Designing a minibinder against a CARD domain-containing protein from Scleropages formosus

The surface that the binder covers on this target, a CARD domain-containing protein from Scleropages formosus, is mostly helical and rich in nonpolar side chains, and it takes in both ends of the chain shown. The binder is a 74-residue miniprotein with three helices. Structures and outcomes alike come from computation, not from experiment.

Target sequence: EILRPACLFVEDHMMEIIEKVKQVQPIADELHSEGLISDDEHSKICAPGTSELKMRKLYRSLERGGTSVKTAFYRLLIKHEADLFTDLGKQFCHLTFSQPLVAFI

Starting binder sequence: DEEEEIEREIERLIELLEKYIEEDDLREMIRVMEELIRVLKKFKKKNSGAEYFYYAPMVKVLYKIVVKRIKKKQ

In silico complex, binder last:
């Protein structure tokens, strides 16, 4: 079975994503327009007064929808929150192996 | 179309790494992970836009998995 690294990213970084994403409505709108969340889910995501509460509702929809909804959310994060992913990409560029990984075999 | 060719190589290496992780093949995990890092760095120099940022967080997740597998074996 093939791993879904986009889904794993969304799952592994839930708290950071909830904290940092401020413009939740555009993402929720696109998920809805793509048929990935229902009218009821969209309303529940958009109703809370803070971005954190909106994101917690959105994560409930991700857990219900599984791989397809999580993968779409990952794509939409990149589209709408590029600065967040720029910072993660910079952190990745600092991956340095003091020894080749092969040495551990 | 060098940029597109590099992107296809990244996708191929991601799929290959996923396979070796599922098989728990540590030697091949490490080999493919190192190649994926090299190719991703090459891609960044050619494309600092959305395509790079689509792949980079996925590769970082895979890197963390490989490192955890290495530590588990020690």

Each round makes replacements in the binder and compares the result with the parent sequence, meaning the best design so far.

Round 1 makes F53M and L62D, and the predicted effect on binding is a large reduction. In the parent, these third-helix residues rest on target T86 and P5, respectively. The variant has no reliable placement on the target. A carboxylate beside a proline ring is plausibly costly, but either replacement could be responsible, and both are dropped.

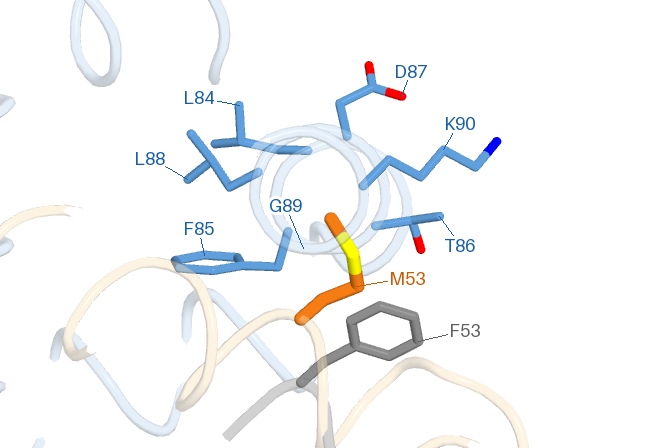
F53M near target F85, T86 and G89, with the variant laid onto the earlier pose, the old side chain gray, the new one orange and target residues blue. Here and below, any dashes link polar atoms that lie close in one sampled model; the description keeps to bonds found in a majority of the models.

With I30V, E34Y, I37L and M58F in round 2, affinity will probably decrease. The original second-helix residues cover the target's C-terminal stretch, including F97, L101 and I105, while binder M58 meets target P5, A6 and Y74. The new aromatic rings may be too bulky, though the variant's position is too uncertain to tell. The parent stays.

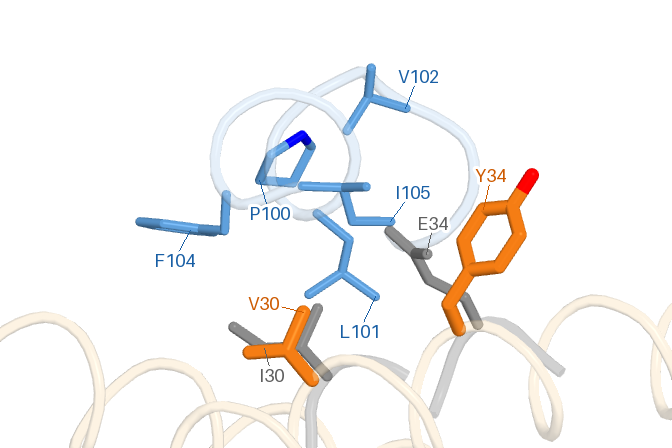
E34Y and I30V near target L101, V102 and I105.

Swap in E11K for round 3 and the design is predicted to end up a stronger binder. Neither side chain at this first-helix position touches the target steadily, so contacts do not explain the gain. The charge reversal might ease repulsion within a glutamate-rich helix. E11K is carried forward.

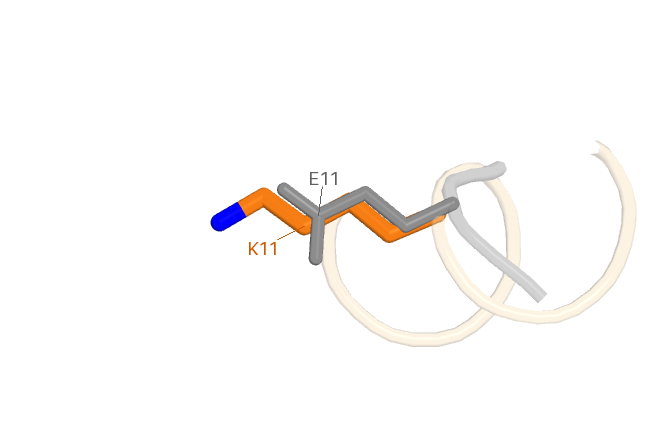
E11K, with no target residue close enough to be drawn.

Round 4 combines E18Q, A50E, Y54F and I65R, and the computed effect is an improvement. Binder Q18 trades contact with target L3 for P5 and a hydrogen bond to the E1 backbone. Binder F54 stays on target Y74 and I78, exchanging R75 for L3, while binder E50 makes no steady contact. Binder R65 lies along target L8 and forms a salt bridge with D12, which isoleucine cannot do. Binder K11, I14 and E15 also settle onto target I2. The credit cannot be divided, and all four replacements are kept.

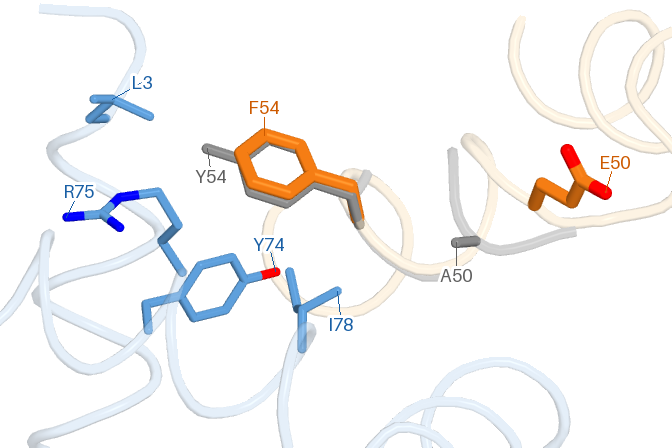
Y54F and A50E near target L3, Y74, R75 and I78.

Given F53Y and I70Q in round 5, affinity will probably fall sharply. Binder F53 and I70 had rested on target T86 and F104, respectively, and the variant cannot be placed with confidence. Both replacements add polar groups, which may be expensive to bury at these contacts. Neither is kept.

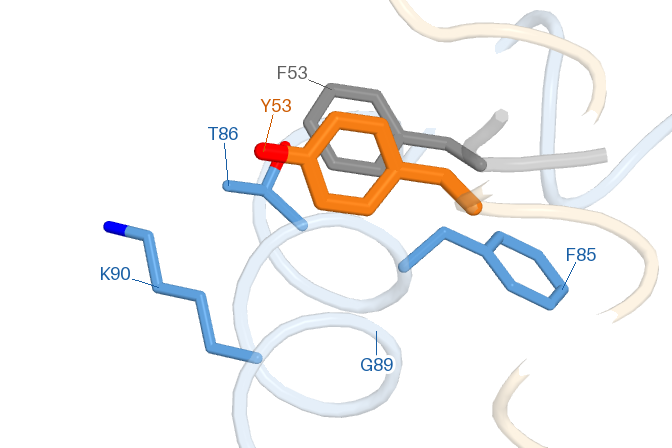
F53Y near target F85, T86 and G89, with the variant laid onto the earlier pose.

Put in M58Q and Q74H for round 6 and the model gives a weaker binder. Binder Q58 keeps target P5, A6 and Y74 but loses L3, and binder H74 only grazes target F104, where glutamine had packed. The first helix also lets go of target I2. Methionine probably suits its largely nonpolar surroundings better than an amide, although the pair is not separated. The parent stands.

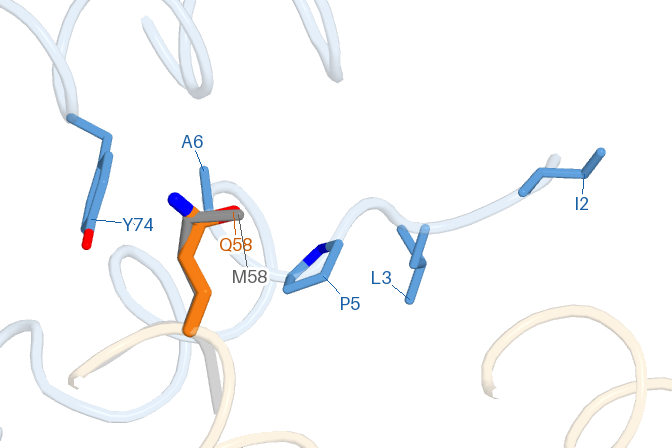
M58Q near target L3, P5, A6 and Y74.

For E34N and F53H in round 7, the predicted effect is a reduction. Binder N34 keeps a hydrogen bond to the backbone of target L101 but shifts from V102 toward P100. Binder H53 still touches target T86, with a smaller and more polar ring. Contacts with target F104 and I105 are also rearranged, leaving the cause open. Both replacements are set aside.

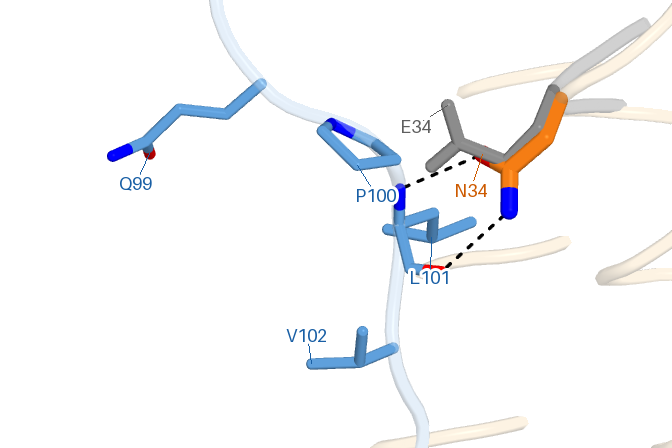
E34N near target P100, L101 and V102.

With K41L, Y52F, Y63D and I70N in round 8, affinity is expected to drop steeply. Binder K41 and Y52 had little contact, whereas binder Y63 covered target F92, L95 and L101, and binder I70 met target F104. No dependable pose emerges. Placing aspartate and asparagine against those hydrophobic residues is the likeliest explanation, and the parent is unchanged.

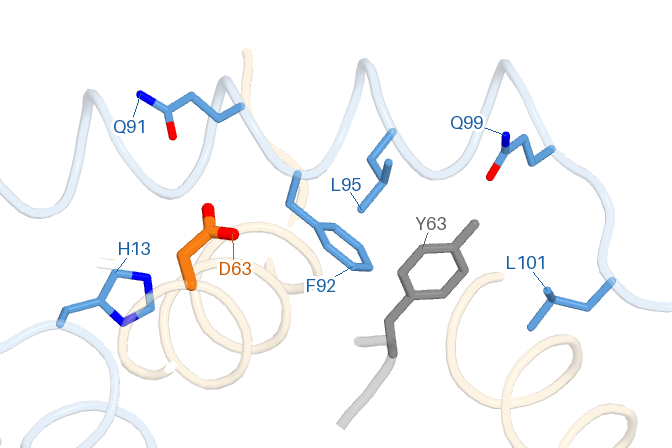
Y63D near target F92, L95 and L101, with the variant laid onto the earlier pose.

Bring in K11Y and E15M for round 9 and the binder comes out weaker in the prediction. Both positions still touch target I2, and binder M15 adds target E1, so the local contacts do not account for the loss. More hydrophobic bulk beside the target's N-terminus brings no apparent benefit in this pairing, which is discarded.

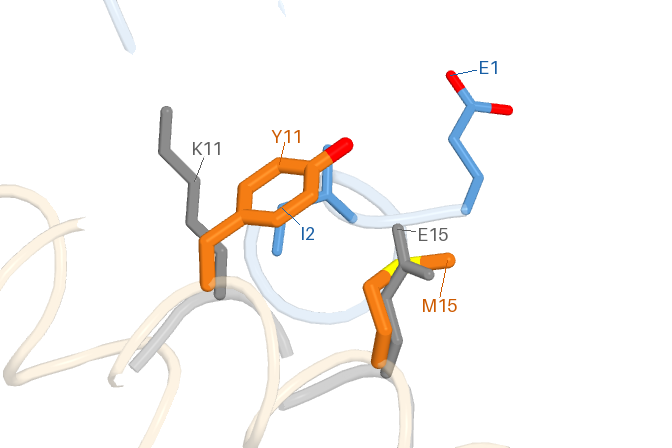
E15M and K11Y near target E1 and I2.

Round 10 makes P57G and Y63H, and the modelled effect is an improvement. Binder P57 had packed against target F9 and F85, whereas glycine only skims F9, Y74 and L88. Binder H63 retains just target L95 from the tyrosine's contacts. Nearby, binder E50 reaches target I78 and binder F53 reaches target F85, while binder K41 gains a hydrogen bond to target T96. Removing a proline from within the third helix may let it seat better, though that replacement is not tested alone. Both are carried forward.

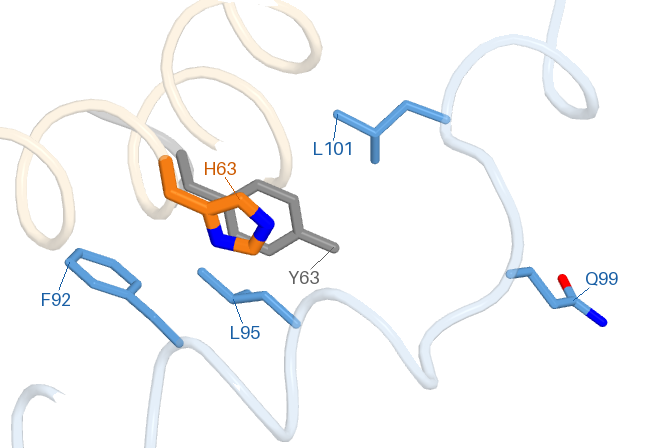
Y63H near target F92, L95 and L101.

With E34N alone in round 11, affinity will probably stay put. Asparagine again moves from target V102 toward P100 and hydrogen-bonds to the L101 backbone, a job that needs no charge. This points toward F53H as the liability in round 7, although the parent has changed since. E34 is retained.

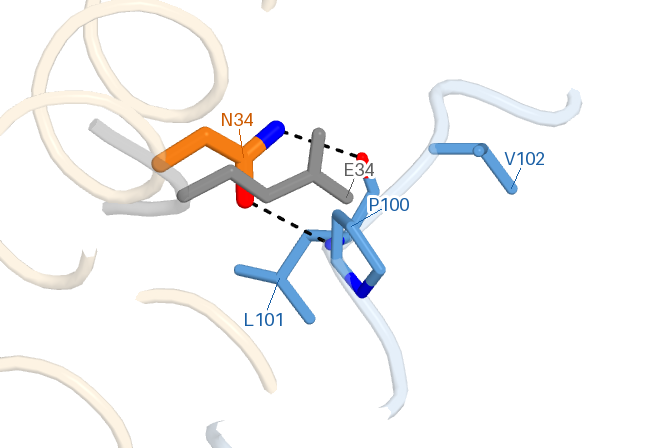
E34N near target P100, L101 and V102.

Swap in K44I for round 12 and the design is predicted to bind much like the parent sequence. The lysine only brushes target G89, and isoleucine finds no steady partner. The hydrogen bond from binder K41 to target T96 disappears at no evident cost. The parent is kept.

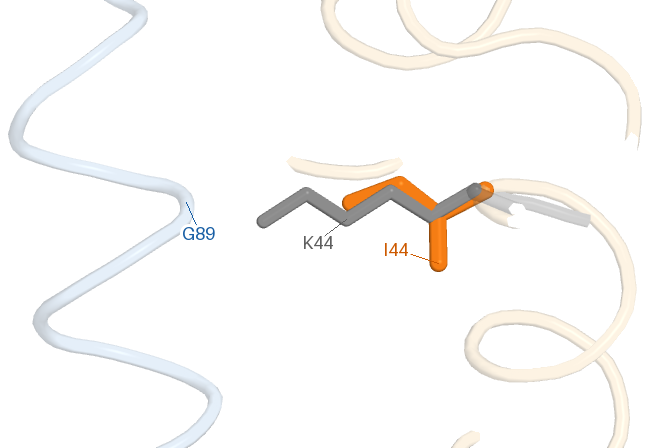
K44I near target G89.

Round 13 brings K41R, L62Q, R65E and I70V, and the computed effect is a large reduction. The original residues met target T96, P5, D12 and the L101/F104 pair, respectively, and the variant has no trustworthy pose. Charge repulsion at target D12, an amide against P5 and a shorter reach toward F104 are all possible causes. None of the four is kept.

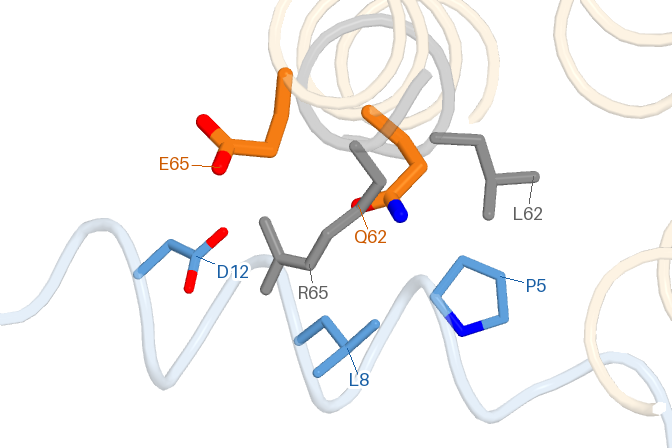
L62Q and R65E near target P5, L8 and D12, with the variant laid onto the earlier pose.

Given Y52E and R65E in round 14, affinity is expected to hold steady. Binder position 52 loses its faint contact with target L88 and G89, and position 65 loses the salt bridge to target D12. That bridge therefore looks dispensable, and R65E alone is unlikely to explain round 13. The parent stays.

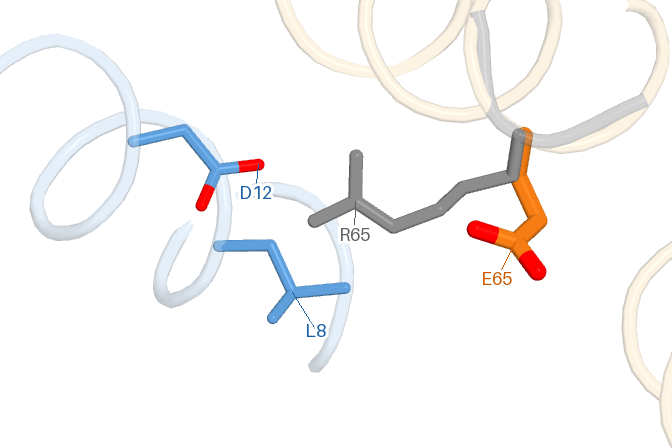
R65E near target L8 and D12.

Put in I30V and A56L for round 15 and the prediction is a much stronger binder. Binder V30 touches target L101 and I105, just as isoleucine did. Binder L56 extends beyond alanine's contact with target L88 to G89 and F92, while binder F53 gains target A82 and the backbone of binder G57 hydrogen-bonds to target Y74. Leucine filling space beside the target's glycine is an attractive explanation, though it is not isolated from I30V. Both join the parent sequence.

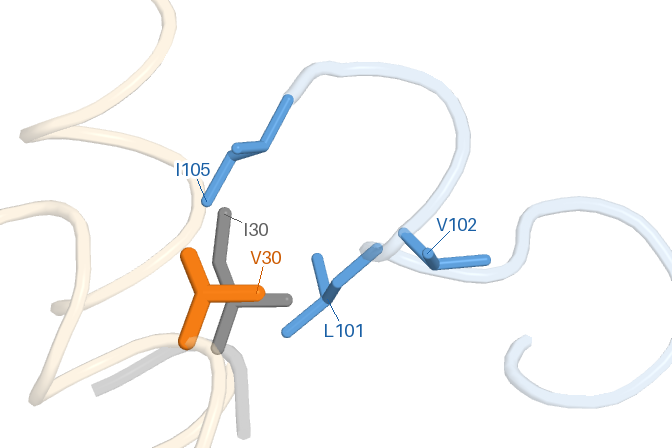
I30V near target L101, V102 and I105.

The predicted effect of V61A in round 16 is neutral. Alanine still touches target L8 and F9, and binder K64 now reaches target D12. The third helix apparently lies close enough here for a methyl group to suffice. V61 is retained.

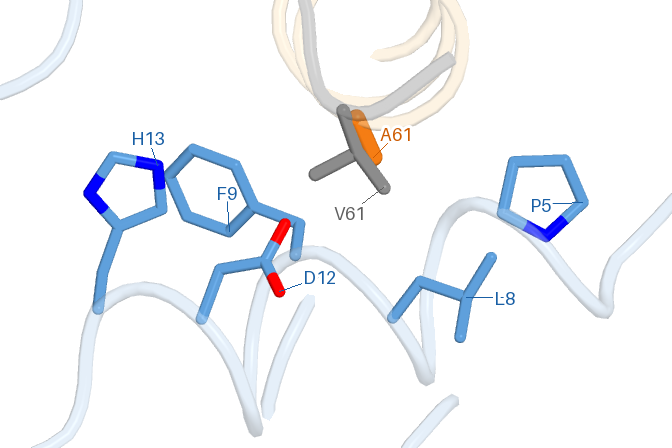
V61A near target L8, F9 and D12.

With F54I and R65S in round 17, affinity will probably decrease. Binder I54 keeps the backbone hydrogen bond to target Y74 and the contact with I78, but no longer packs against Y74 or R75. Binder S65 gives up the salt bridge to target D12. Since round 14 tolerates losing that bridge, the missing aromatic ring is the likelier cause. Both replacements are dropped.

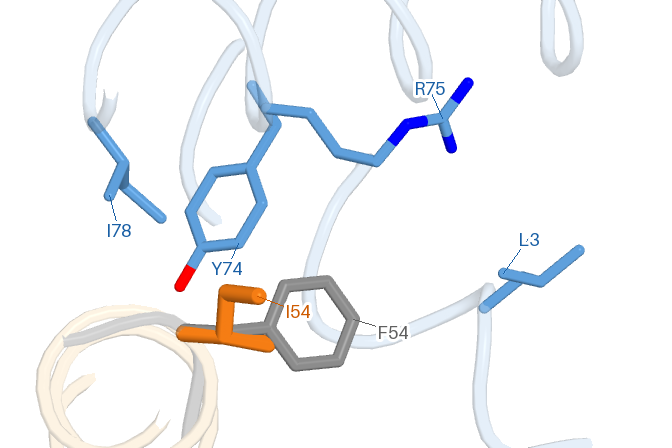
F54I near target Y74, R75 and I78.

Bring in M33I, L40K, F54L and R65K for round 18 and the modelled result is a far weaker binder. Binder M33 had rested on target L101, and binder L40 had grazed target F92. The ring at binder position 54 is again removed, while position 65 keeps its charge. With no credible pose, the cause is unresolved, although the result fits a preference for an aromatic residue at 54. The parent stands.

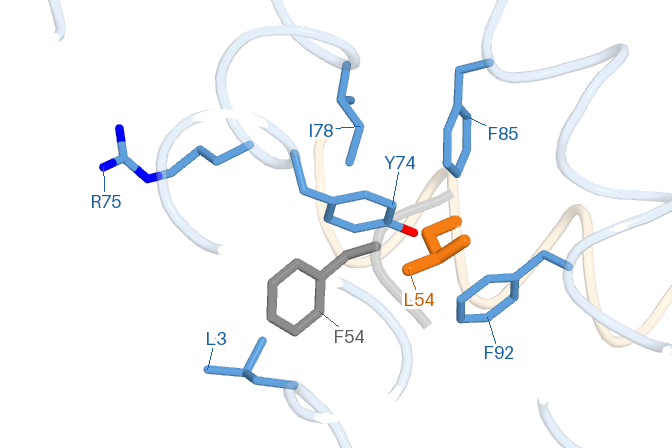
F54L near target Y74, R75 and I78, with the variant laid onto the earlier pose.

For I14M in round 19, the predicted effect is a large reduction. Binder I14 sits against target I2, but the variant adopts a different pose, in which methionine meets target F97. The branched isoleucine may help hold the first helix in its original arrangement, and it is retained.

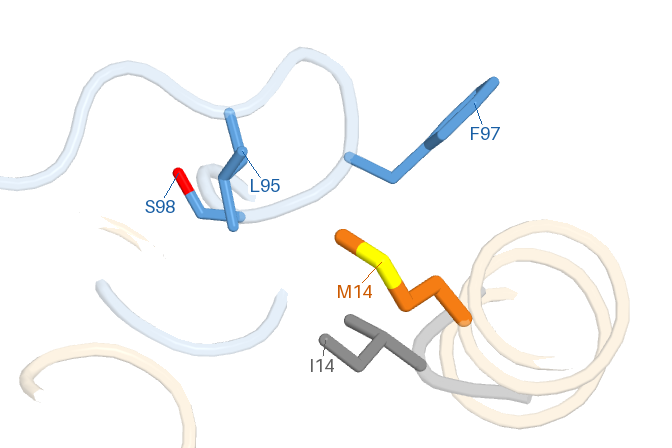
I14M near target L95, F97 and S98, with the old binder laid onto the new pose.

The best design overall is the one from round 15, carrying E11K, E18Q, I30V, A50E, Y54F, A56L, P57G, Y63H and I65R. It is predicted to bind far better than the start, and its interface is modelled with confidence.

Final binder sequence: DEEEEIEREIKRLIELLQKYIEEDDLREMVRVMEELIRVLKKFKKKNSGEEYFFYLGMVKVLHKRVVKRIKKKQ

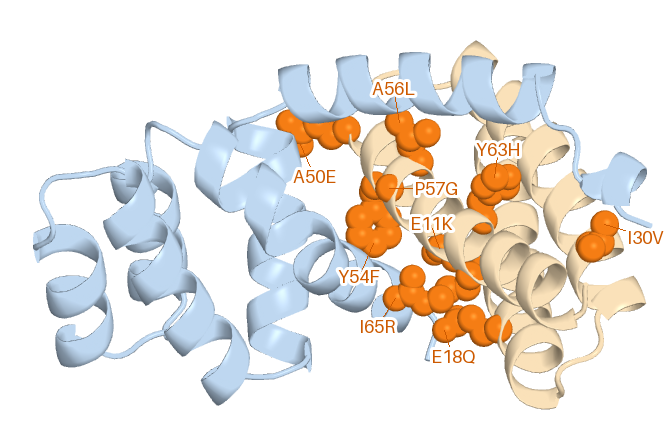
The whole final complex, with the target pale blue, the binder pale orange and side chains that differ from the start as orange spheres.

For this target, the predictions favor a closely seated, largely hydrophobic third helix. They favor aromatic rings at binder positions 53 and 54, with phenylalanine at both covering target Y74, I78, F85 and T86. The preferred design has leucine at 56 against target L88, G89 and F92, glycine at 57 beside target Y74, and histidine at 63 by target L95. Binder M58 and L62 supply nonpolar cover for target P5, and either valine or alanine serves at 61.

At the edges, the predictions favor binder K11, and I14 against target I2. Nonpolar side chains at binder positions 30, 33 and 70 cover target L101, F104 and I105, and glutamate or asparagine at 34 can bond to the target's backbone. Binder positions 44, 52 and 65 appear tolerant, salt bridge included. The changes to avoid are methionine at 14, loss of the ring at 54, and more polar side chains at 53, 58, 62 or 70. Only the first of these is tested alone, so the others remain inferences from grouped replacements.